An arginine on a strand of the target, a thioesterase-like protein from Leptospira, met a row of polar side chains from an 80-residue helical minibinder. Beside it lay an exposed hydrophobic patch, bordered by further basic residues. No affinities were measured for these designs, so every structure and outcome described here is a prediction.

Target sequence: MNSQLKEFTYEIPVLWSQCDPNGHLNVGNFQVFLHEGRMVALEEAGFSYEKMREENIGPMILRSETDYKAEIRYPEAVIVITSFGELKGSRCKIFQKLIRKSDGKIACESVSDCILFDFSKKRPWKYPDSLLVAFGAK

Starting binder: NNGFDAEILMDFLETVDAFMTRVDNGEKLSKKDLNYYLQSAKYYKKEYEFMAAKAPPSPALDLYKELLEFFFAALEKASQ

This is the structural model for those sequences.
């Protein structure tokens, strides 16, 4: 109730080539799915890759913690859930889950420390109100 | 915990931002203020050295190093 953070969702099919010979998803591909989820979430929030590139502004992930809770096996689809919270000026946390579509089980949870950064000026870039609204932080 | 402290880097970024905001606004900082920021730069340099000795290489550590070089250069320029 006290949190109205927008949850951004993105479904990604698991490819056989991402798995070991026993059909288990390689650990590195969990991080690929998390990354894809973040980019889709930012795009939906109105902070497109094109805008970030043109202005040379973007998020820097400074630290992350990832808990791997269940295996993902082929065949499967993964639902990535992403939210942006605990915003202070240019800082935020990124909360993510990877969910197996087949049974709804949480396979992975991640929390990242992020700062929005202007790479040309080498300075923090303050989240505009429109982005805070899109994240559900206002 | 791999020896990297993201909070220190975030605090450093905000310190550099506060300094550069004053410089960009055309403020001529006093010797006292310049010395304060110089001491801050030295503190963050020592924190960087501690982290770089313990933590694995990372883009965040690379950024930290670049910001230190930038900040010291900016302090030198402002002191002229």
């Amino acid at each position: 109730m006290n949190s109205q953070l927008k949850e951004f969702t993105y479904e990604i099919p698991v490819l056989w080539s991402q798995c070991d010979p026993n059909g288990h998803l390689n650990v590195g591909n969990f991080q690929v799915f998390l990354h894809e989820g973040r980019m889709v979430a930012l795009e939906e929030a109105g902070f497109s890759y094109e805008k970030m590139r043109e202005e040379n502004i973007g998020p820097m992930i400074l630290r992350s913690e990832t808990d791997y809770k269940a295996e993902i096996r082929y065949p499967e689809a993964v639902i990535v859930i992403t939210s942006f919270g605990e915003l202070k000026g240019s800082r935020c946390k990124i909360f993510q889950k990877l969910i197996r579509k087949s049974d709804g089980k949480i396979a992975c949870e991640s929390v990242s420390d992020c700062i929005l950064f202007d790479f040309s000026k080498k300075r923090p870039w303050k989240y505009p109100d429109s982005l805070l609204v899109a994240f559900g932080a206002k | 915990n791999n020896g990297f402290d993201a909070e220190i880097l975030m605090d450093f970024l905000e310190t550099v931002d506060a300094f550069m905001t004053r410089v960009d606004n055309g403020e001529k900082l006093s010797k006292k203020d310049l010395n304060y920021y110089l001491q801050s730069a030295k503190y963050y340099k020592k924190e960087y050295e501690f982290m770089a000795a313990k933590a694995p290489p990372s883009p965040a550590l690379d950024l930290y190093k670049e910001l230190l070089e930038f900040f010291f250069a900016a302090l030198e320029k402002a002191s002229q």

That arginine, R123, formed salt bridges with binder D17 and D24 and a hydrogen bond with T21. Earlier in the same first helix, E7, D11 and E14 paired with target R91. Binder F4, L9, M10, L13 and L63 covered the patch made by target M60, L62, I115 and F117. Each mutant was made from, and compared with, the best design so far, called the parent.

Relative to the parent, D to R at position 17 made the predicted interaction far weaker. The aspartate had held target R123 through both a salt bridge and a backbone hydrogen bond, while resting against P124. The mutant could not be placed reliably, plausibly because one positive charge now faced another.

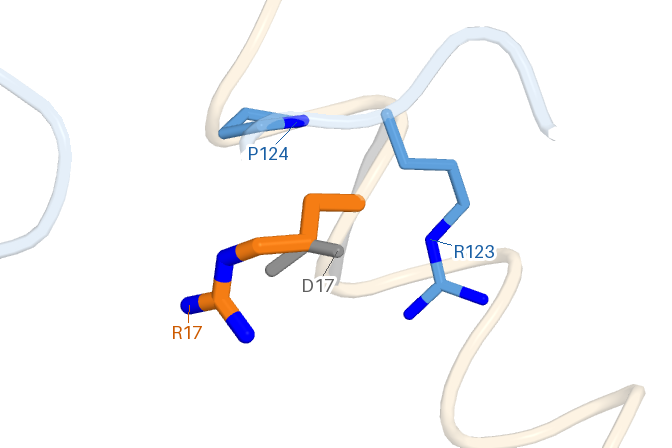
D to R at position 17, overlaid on the parent's pose, with the old side chain gray, the new one orange, and target R123 and P124 blue. Dashes in these pictures mark polar contacts in a single prediction; the description keeps to bonds found in a majority of the models.

Modelling A to K at position 6 with T to V at position 21 gave impaired binding. Binder A6 had only grazed target L62, R63 and D113, while T21 had hydrogen-bonded to R123. Lysine brought charge to an already basic area and valine lacked the hydroxyl, so either could explain why no convincing complex emerged.

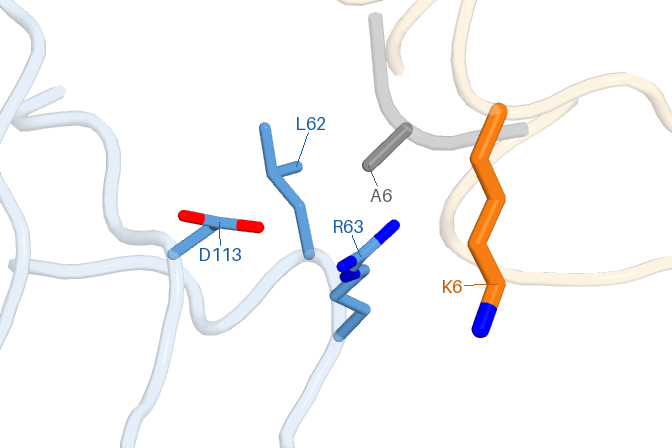
A to K at position 6, with target L62, R63 and D113.

The binder bearing E to Y at position 66 was predicted to underperform the parent. This third-helix glutamate had scarcely reached target K122, and the mutant's placement was uncertain, so contacts explained little. The loss of a longer-range attraction to the lysine may have mattered.

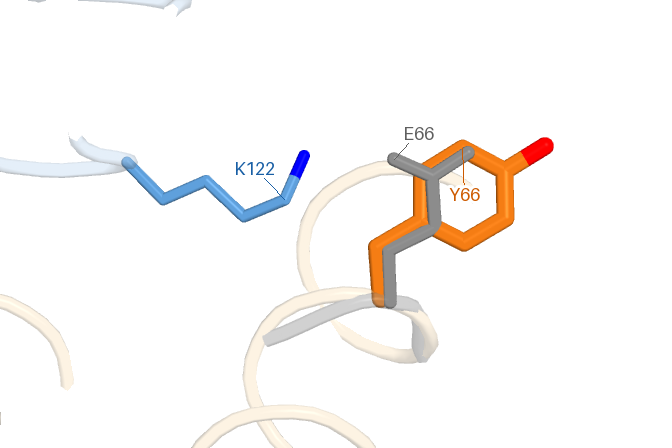
E to Y at position 66, overlaid on the parent's pose, with target K122.

Compared with the parent, L to D at position 63 weakened the computed interaction. The leucine had lain against target M60 and F117, and no dependable binding mode was found without it. A carboxylate there would probably have to shed water with no polar partner to compensate.

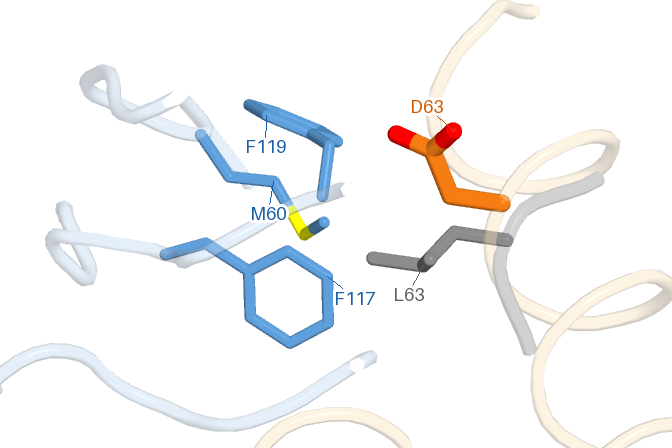
L to D at position 63, with target M60, F117 and F119.

The prediction for M to R at position 10 was impaired binding. Methionine had reached across target L62, R91, D113 and I115. Arginine might have paired with D113, but it yielded no trustworthy pose, suggesting that the hydrophobic neighbours and nearby R91 made this a poor place for positive charge.

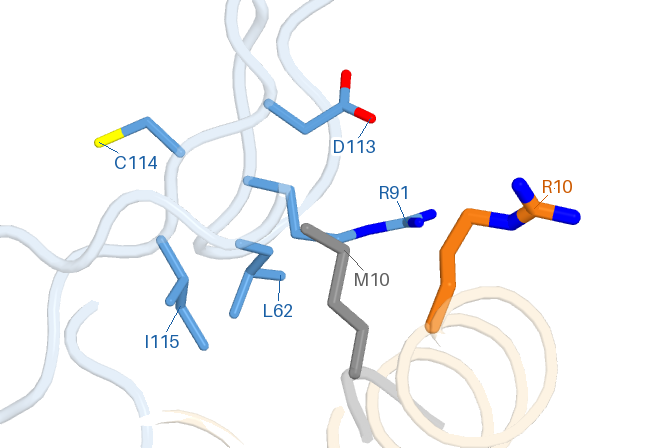
M to R at position 10, with target L62, R91, D113, C114 and I115.

The mutant carrying A to R at position 6 fell short of the parent in predicted binding. The alanine's light touch on target L62, R63 and D113 gave way to an unresolved interface. As with the earlier lysine, a long cation may have been crowded here or repelled by R63.

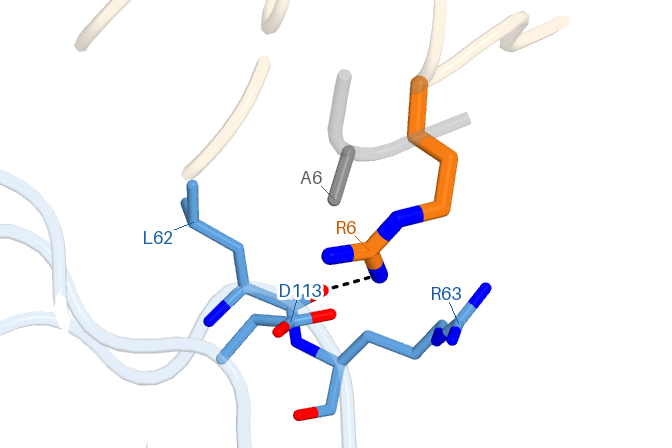
A to R at position 6, with target L62, R63 and D113.

Against the parent, M to F at position 10 left the modelled interaction neither stronger nor weaker. The ring kept the methionine's partners and added target C114, but binder D11 and E14 lost their salt bridges to target R91. Extra packing may have offset the lost charge pairs, and the parent kept its methionine.

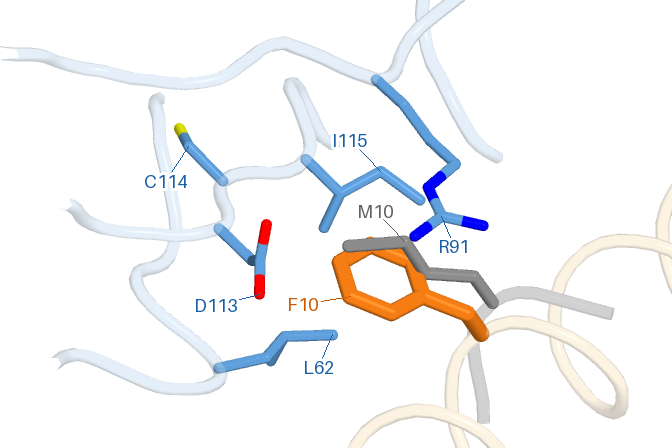
M to F at position 10, with target L62, R91, D113, C114 and I115.

For D to Q at position 17 with A to I at position 60, computed binding was severely impaired. Glutamine removed the charge that had paired with target R123, while isoleucine enlarged a side chain that had just brushed target L62. With no reliable structure, this mutant alone could not separate the two effects.

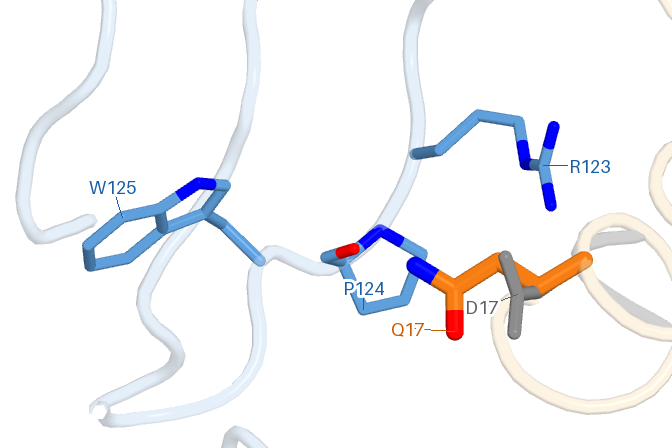
D to Q at position 17, overlaid on the parent's pose, with target R123, P124 and W125.

The binder bearing M to Q at position 10 and D to W at position 11 was predicted to do far worse than the parent. A polar amide replaced the methionine over target L62 and I115, and a bulky ring replaced an acidic partner of target R91. No credible pose remained, and both mutations may have contributed.

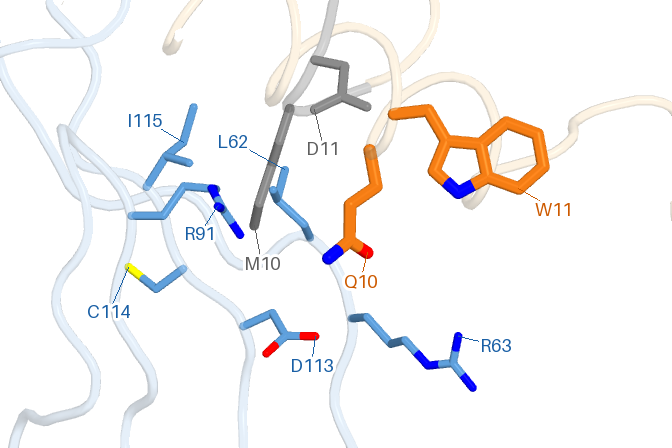
M to Q at position 10 and D to W at position 11, with target residues including L62, R91 and I115.

Relative to the parent, L to I at position 67 made the predicted interaction far stronger. Leucine had hardly met target K122, whereas isoleucine packed against it, and neighbouring binder E66 gained a salt bridge to the same lysine. Branching closer to the backbone may have supported the lysine's aliphatic stem and presented its charged tip to the glutamate. This mutant became the parent.

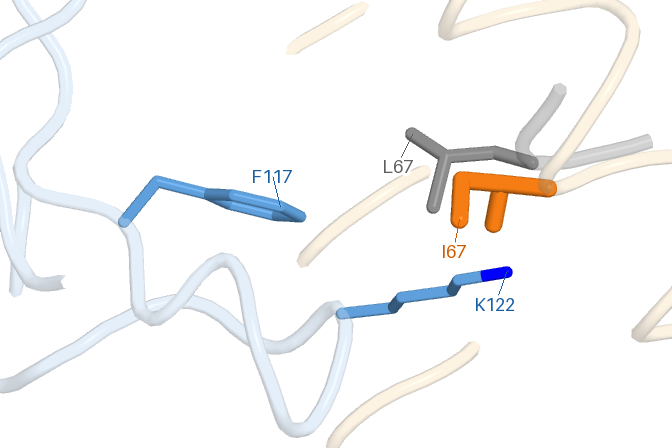
L to I at position 67, with target F117 and K122.

Modelling D to L at position 17 gave greatly impaired binding. Leucine roughly resembled aspartate in shape but could not form its salt bridge to target R123, and the binder had no well-defined position. Basic, neutral polar and hydrophobic replacements had now all appeared in much poorer mutants, pointing to a need for the negative charge.

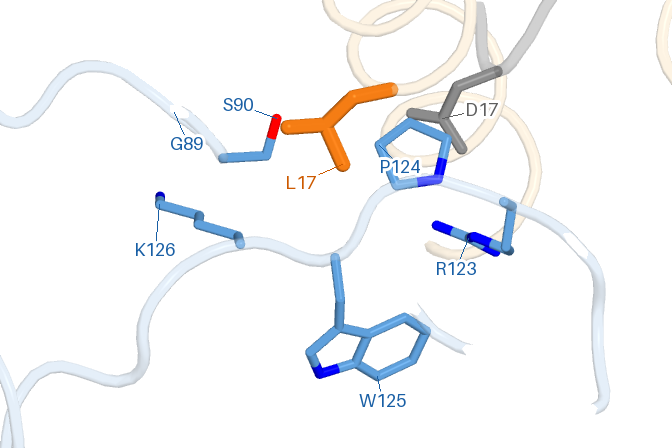
D to L at position 17, with target residues including R123, P124, W125 and K126.

The mutant with A to I at position 60 outperformed the parent in predicted binding. Where alanine had only skimmed target L62, isoleucine settled against it, presumably filling a hydrophobic gap. This suggested that the glutamine at position 17 had been the liability when the two were combined, although the parent had changed since. I60 was carried forward alongside I67.

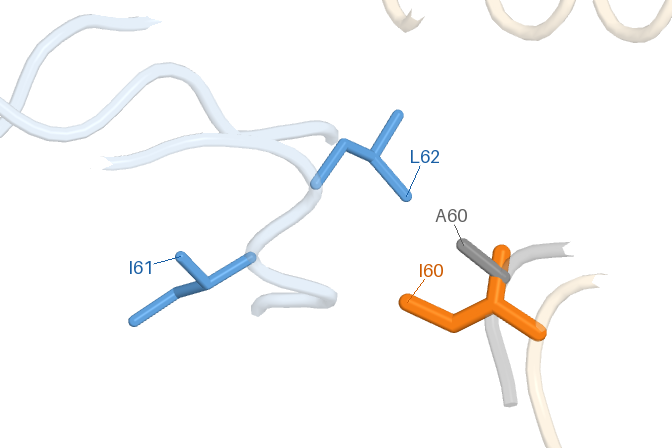
A to I at position 60, with target I61 and L62.

Compared with this new parent, L to M at position 13 weakened the computed interaction. Methionine retained target I115 and F117 and also reached M60 and P124, while binder M20 closed onto target R123. However, the bridge from binder E66 to target K122 disappeared. That loss, or the cost of ordering a more flexible chain, may have outweighed the wider contact.

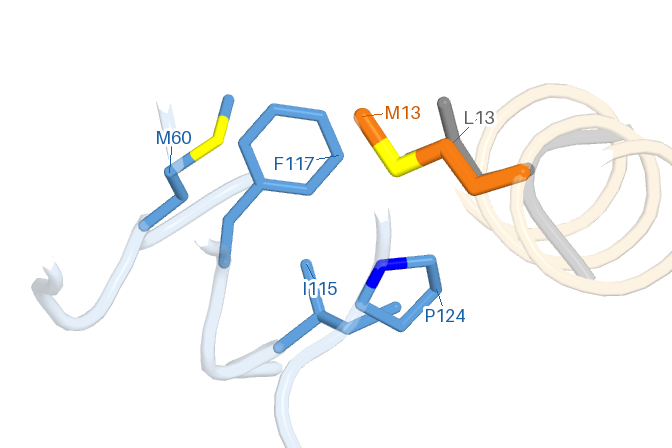
L to M at position 13, with target M60, I115, F117 and P124.

The prediction for I to V at position 67 was poorer binding. Valine kept the branching but, being a carbon shorter, made only glancing contact with target K122. New packing between binder E14 and target R91 did not make up the difference. Taken with the original leucine, this implied that position 67 needed both isoleucine's shape and its reach.

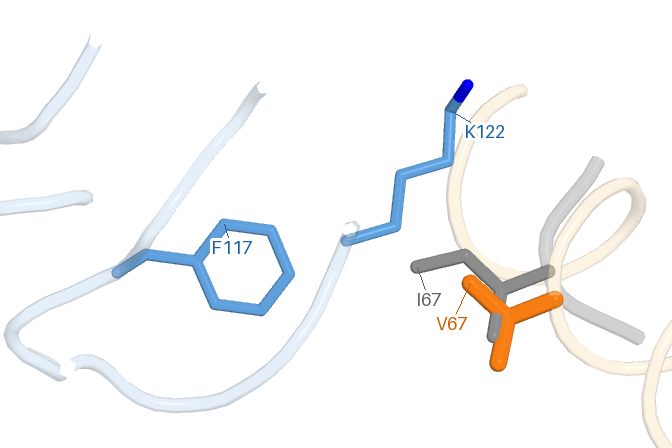
I to V at position 67, with target F117 and K122.

The binder bearing M to Y at position 20 fell far below the parent in modelled binding. Methionine touched target R123 only lightly in this parent, and tyrosine lay firmly against it. Binder V16, I67 and F70 also gained contacts with target P124, F117 and K121, respectively. At the other end, binder F4 lost target L62, M10 lost I115, and D11 lost its bridge to R91, as though the bulky ring had levered that end away.

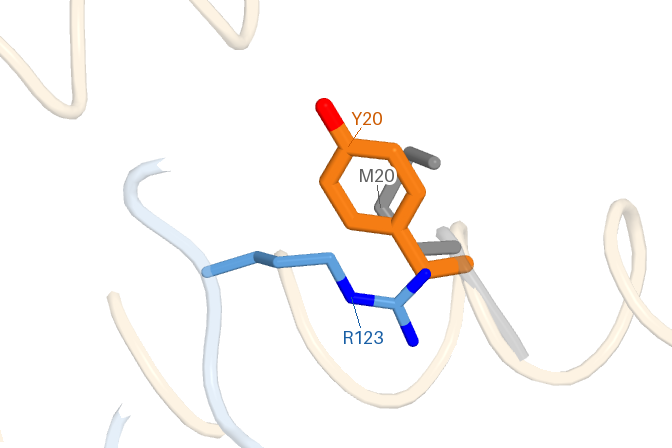
M to Y at position 20, with the parent overlaid on the mutant's pose beside target R123.

Against the parent, L to A at position 13 made the predicted interaction much weaker. Alanine gave up target I115 and F117 and packed only against P124. Binder D17 lost its backbone hydrogen bond to target R123, and binder E66 and I67 released target K122. Fresh contacts from binder M20, L63 and I67 apparently could not replace a leucine in the middle of the patch.

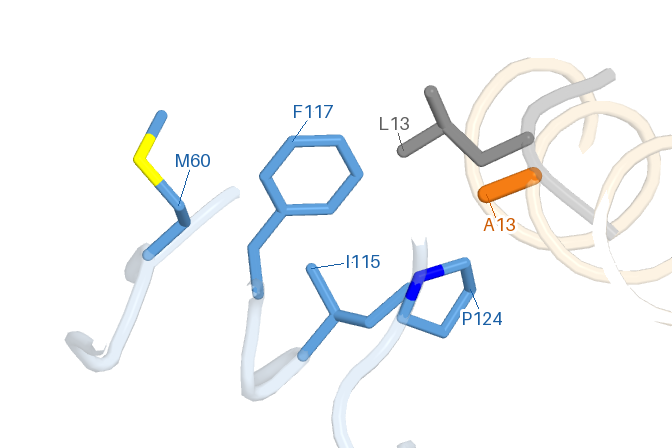
L to A at position 13, with target M60, I115, F117 and P124.

For A to G at position 6 with L to I at position 13, computed binding was sharply reduced. Binder A6 sat against target L62 in this parent, but glycine scarcely reached it, and binder F4 lost it too. Isoleucine kept target I115 and F117 and added P124. Despite new packing by binder M10, E14 and M20, the D17 backbone hydrogen bond and E66 salt bridge were lost. Glycine may have loosened the helix, or isoleucine altered its seating, but neither was tested alone.

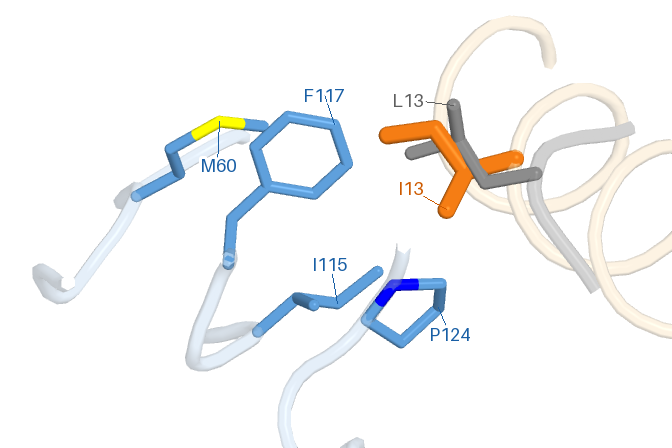
L to I at position 13, with target M60, I115, F117 and P124.

The mutant carrying E to D at position 14 and Y to A at position 36 was predicted to underperform the parent by a wide margin. The shorter acid still paired with target R91 and also engaged K88, but the pose shifted. Binder E7 switched from target R91 to R63, and binder F4 and A6 left target L62, although binder M10 and V16 gained contacts. Position 36, in the second helix, had no lasting target contact before or after, yet removing its ring could have disturbed the binder's own fold. The blame could not be assigned to either mutation.

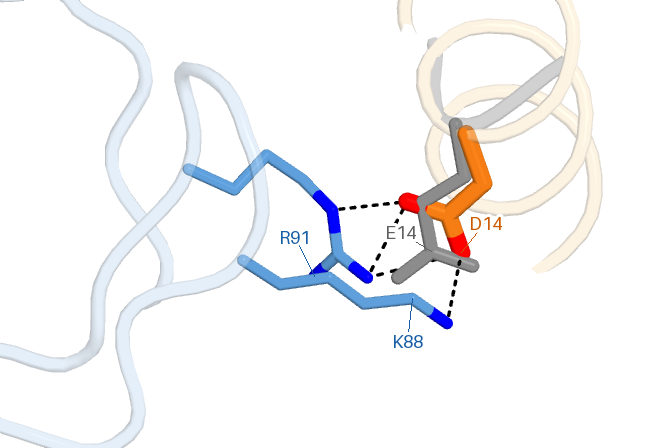
E to D at position 14, with the parent overlaid on the mutant's pose beside target K88 and R91.

Relative to the parent, L to F at position 9 with F to L at position 70 strengthened the predicted interaction. Binder F9 lay against target L62 as the leucine had, perhaps covering it more fully. L70 just reached target K122, whereas the phenylalanine had made no persistent contact. These modest differences did not show which mutation helped, and both were kept.

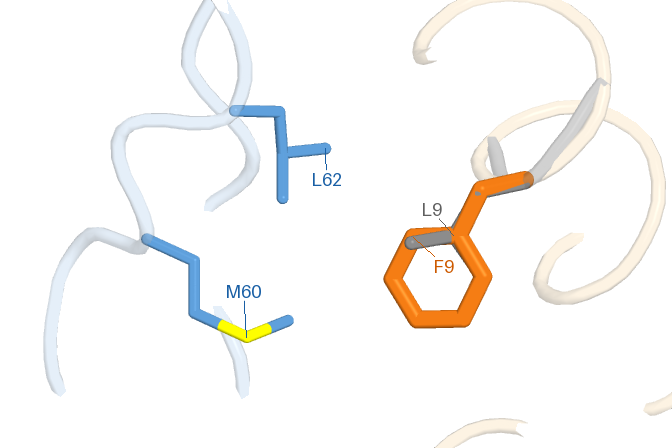
L to F at position 9, with target M60 and L62.

That mutant was the best design overall. It differed from the start by F9, I60, I67 and L70, and was predicted to bind far better, with a confidently modelled interface.

Final binder: NNGFDAEIFMDFLETVDAFMTRVDNGEKLSKKDLNYYLQSAKYYKKEYEFMAAKAPPSPILDLYKEILELFFAALEKASQ

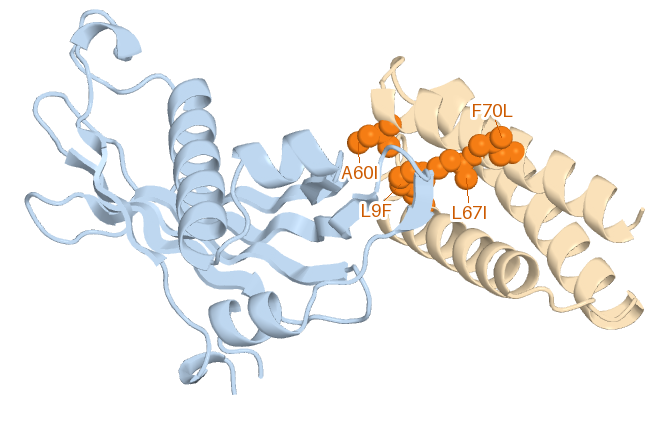
The final complex, with the target pale blue, the binder pale orange and the side chains that differ from the start as orange spheres.

The predictions favored a hydrophobic centre flanked by acids facing the target's basic residues. Binder D17 was the clearest polar requirement, holding target R123 together with T21 and D24. Binder E7, D11 and E14 faced target R91, and E66 paired with target K122. In the centre, the preferred binder residues were leucine at 13 over target I115 and F117, leucine at 63 over M60 and F117, and methionine or phenylalanine at 10. Isoleucine suited position 60 against target L62, a contact shared with binder A6 and F9, and position 67 against target K122.

The predictions disfavored losing the acid at binder position 17 or 66, placing positive charge at 6 or 10, putting an acid at 63, shortening 13 or 67, and adding a large ring at 20. Extra local contacts brought no predicted benefit when they cost salt bridges to target R91 or K122.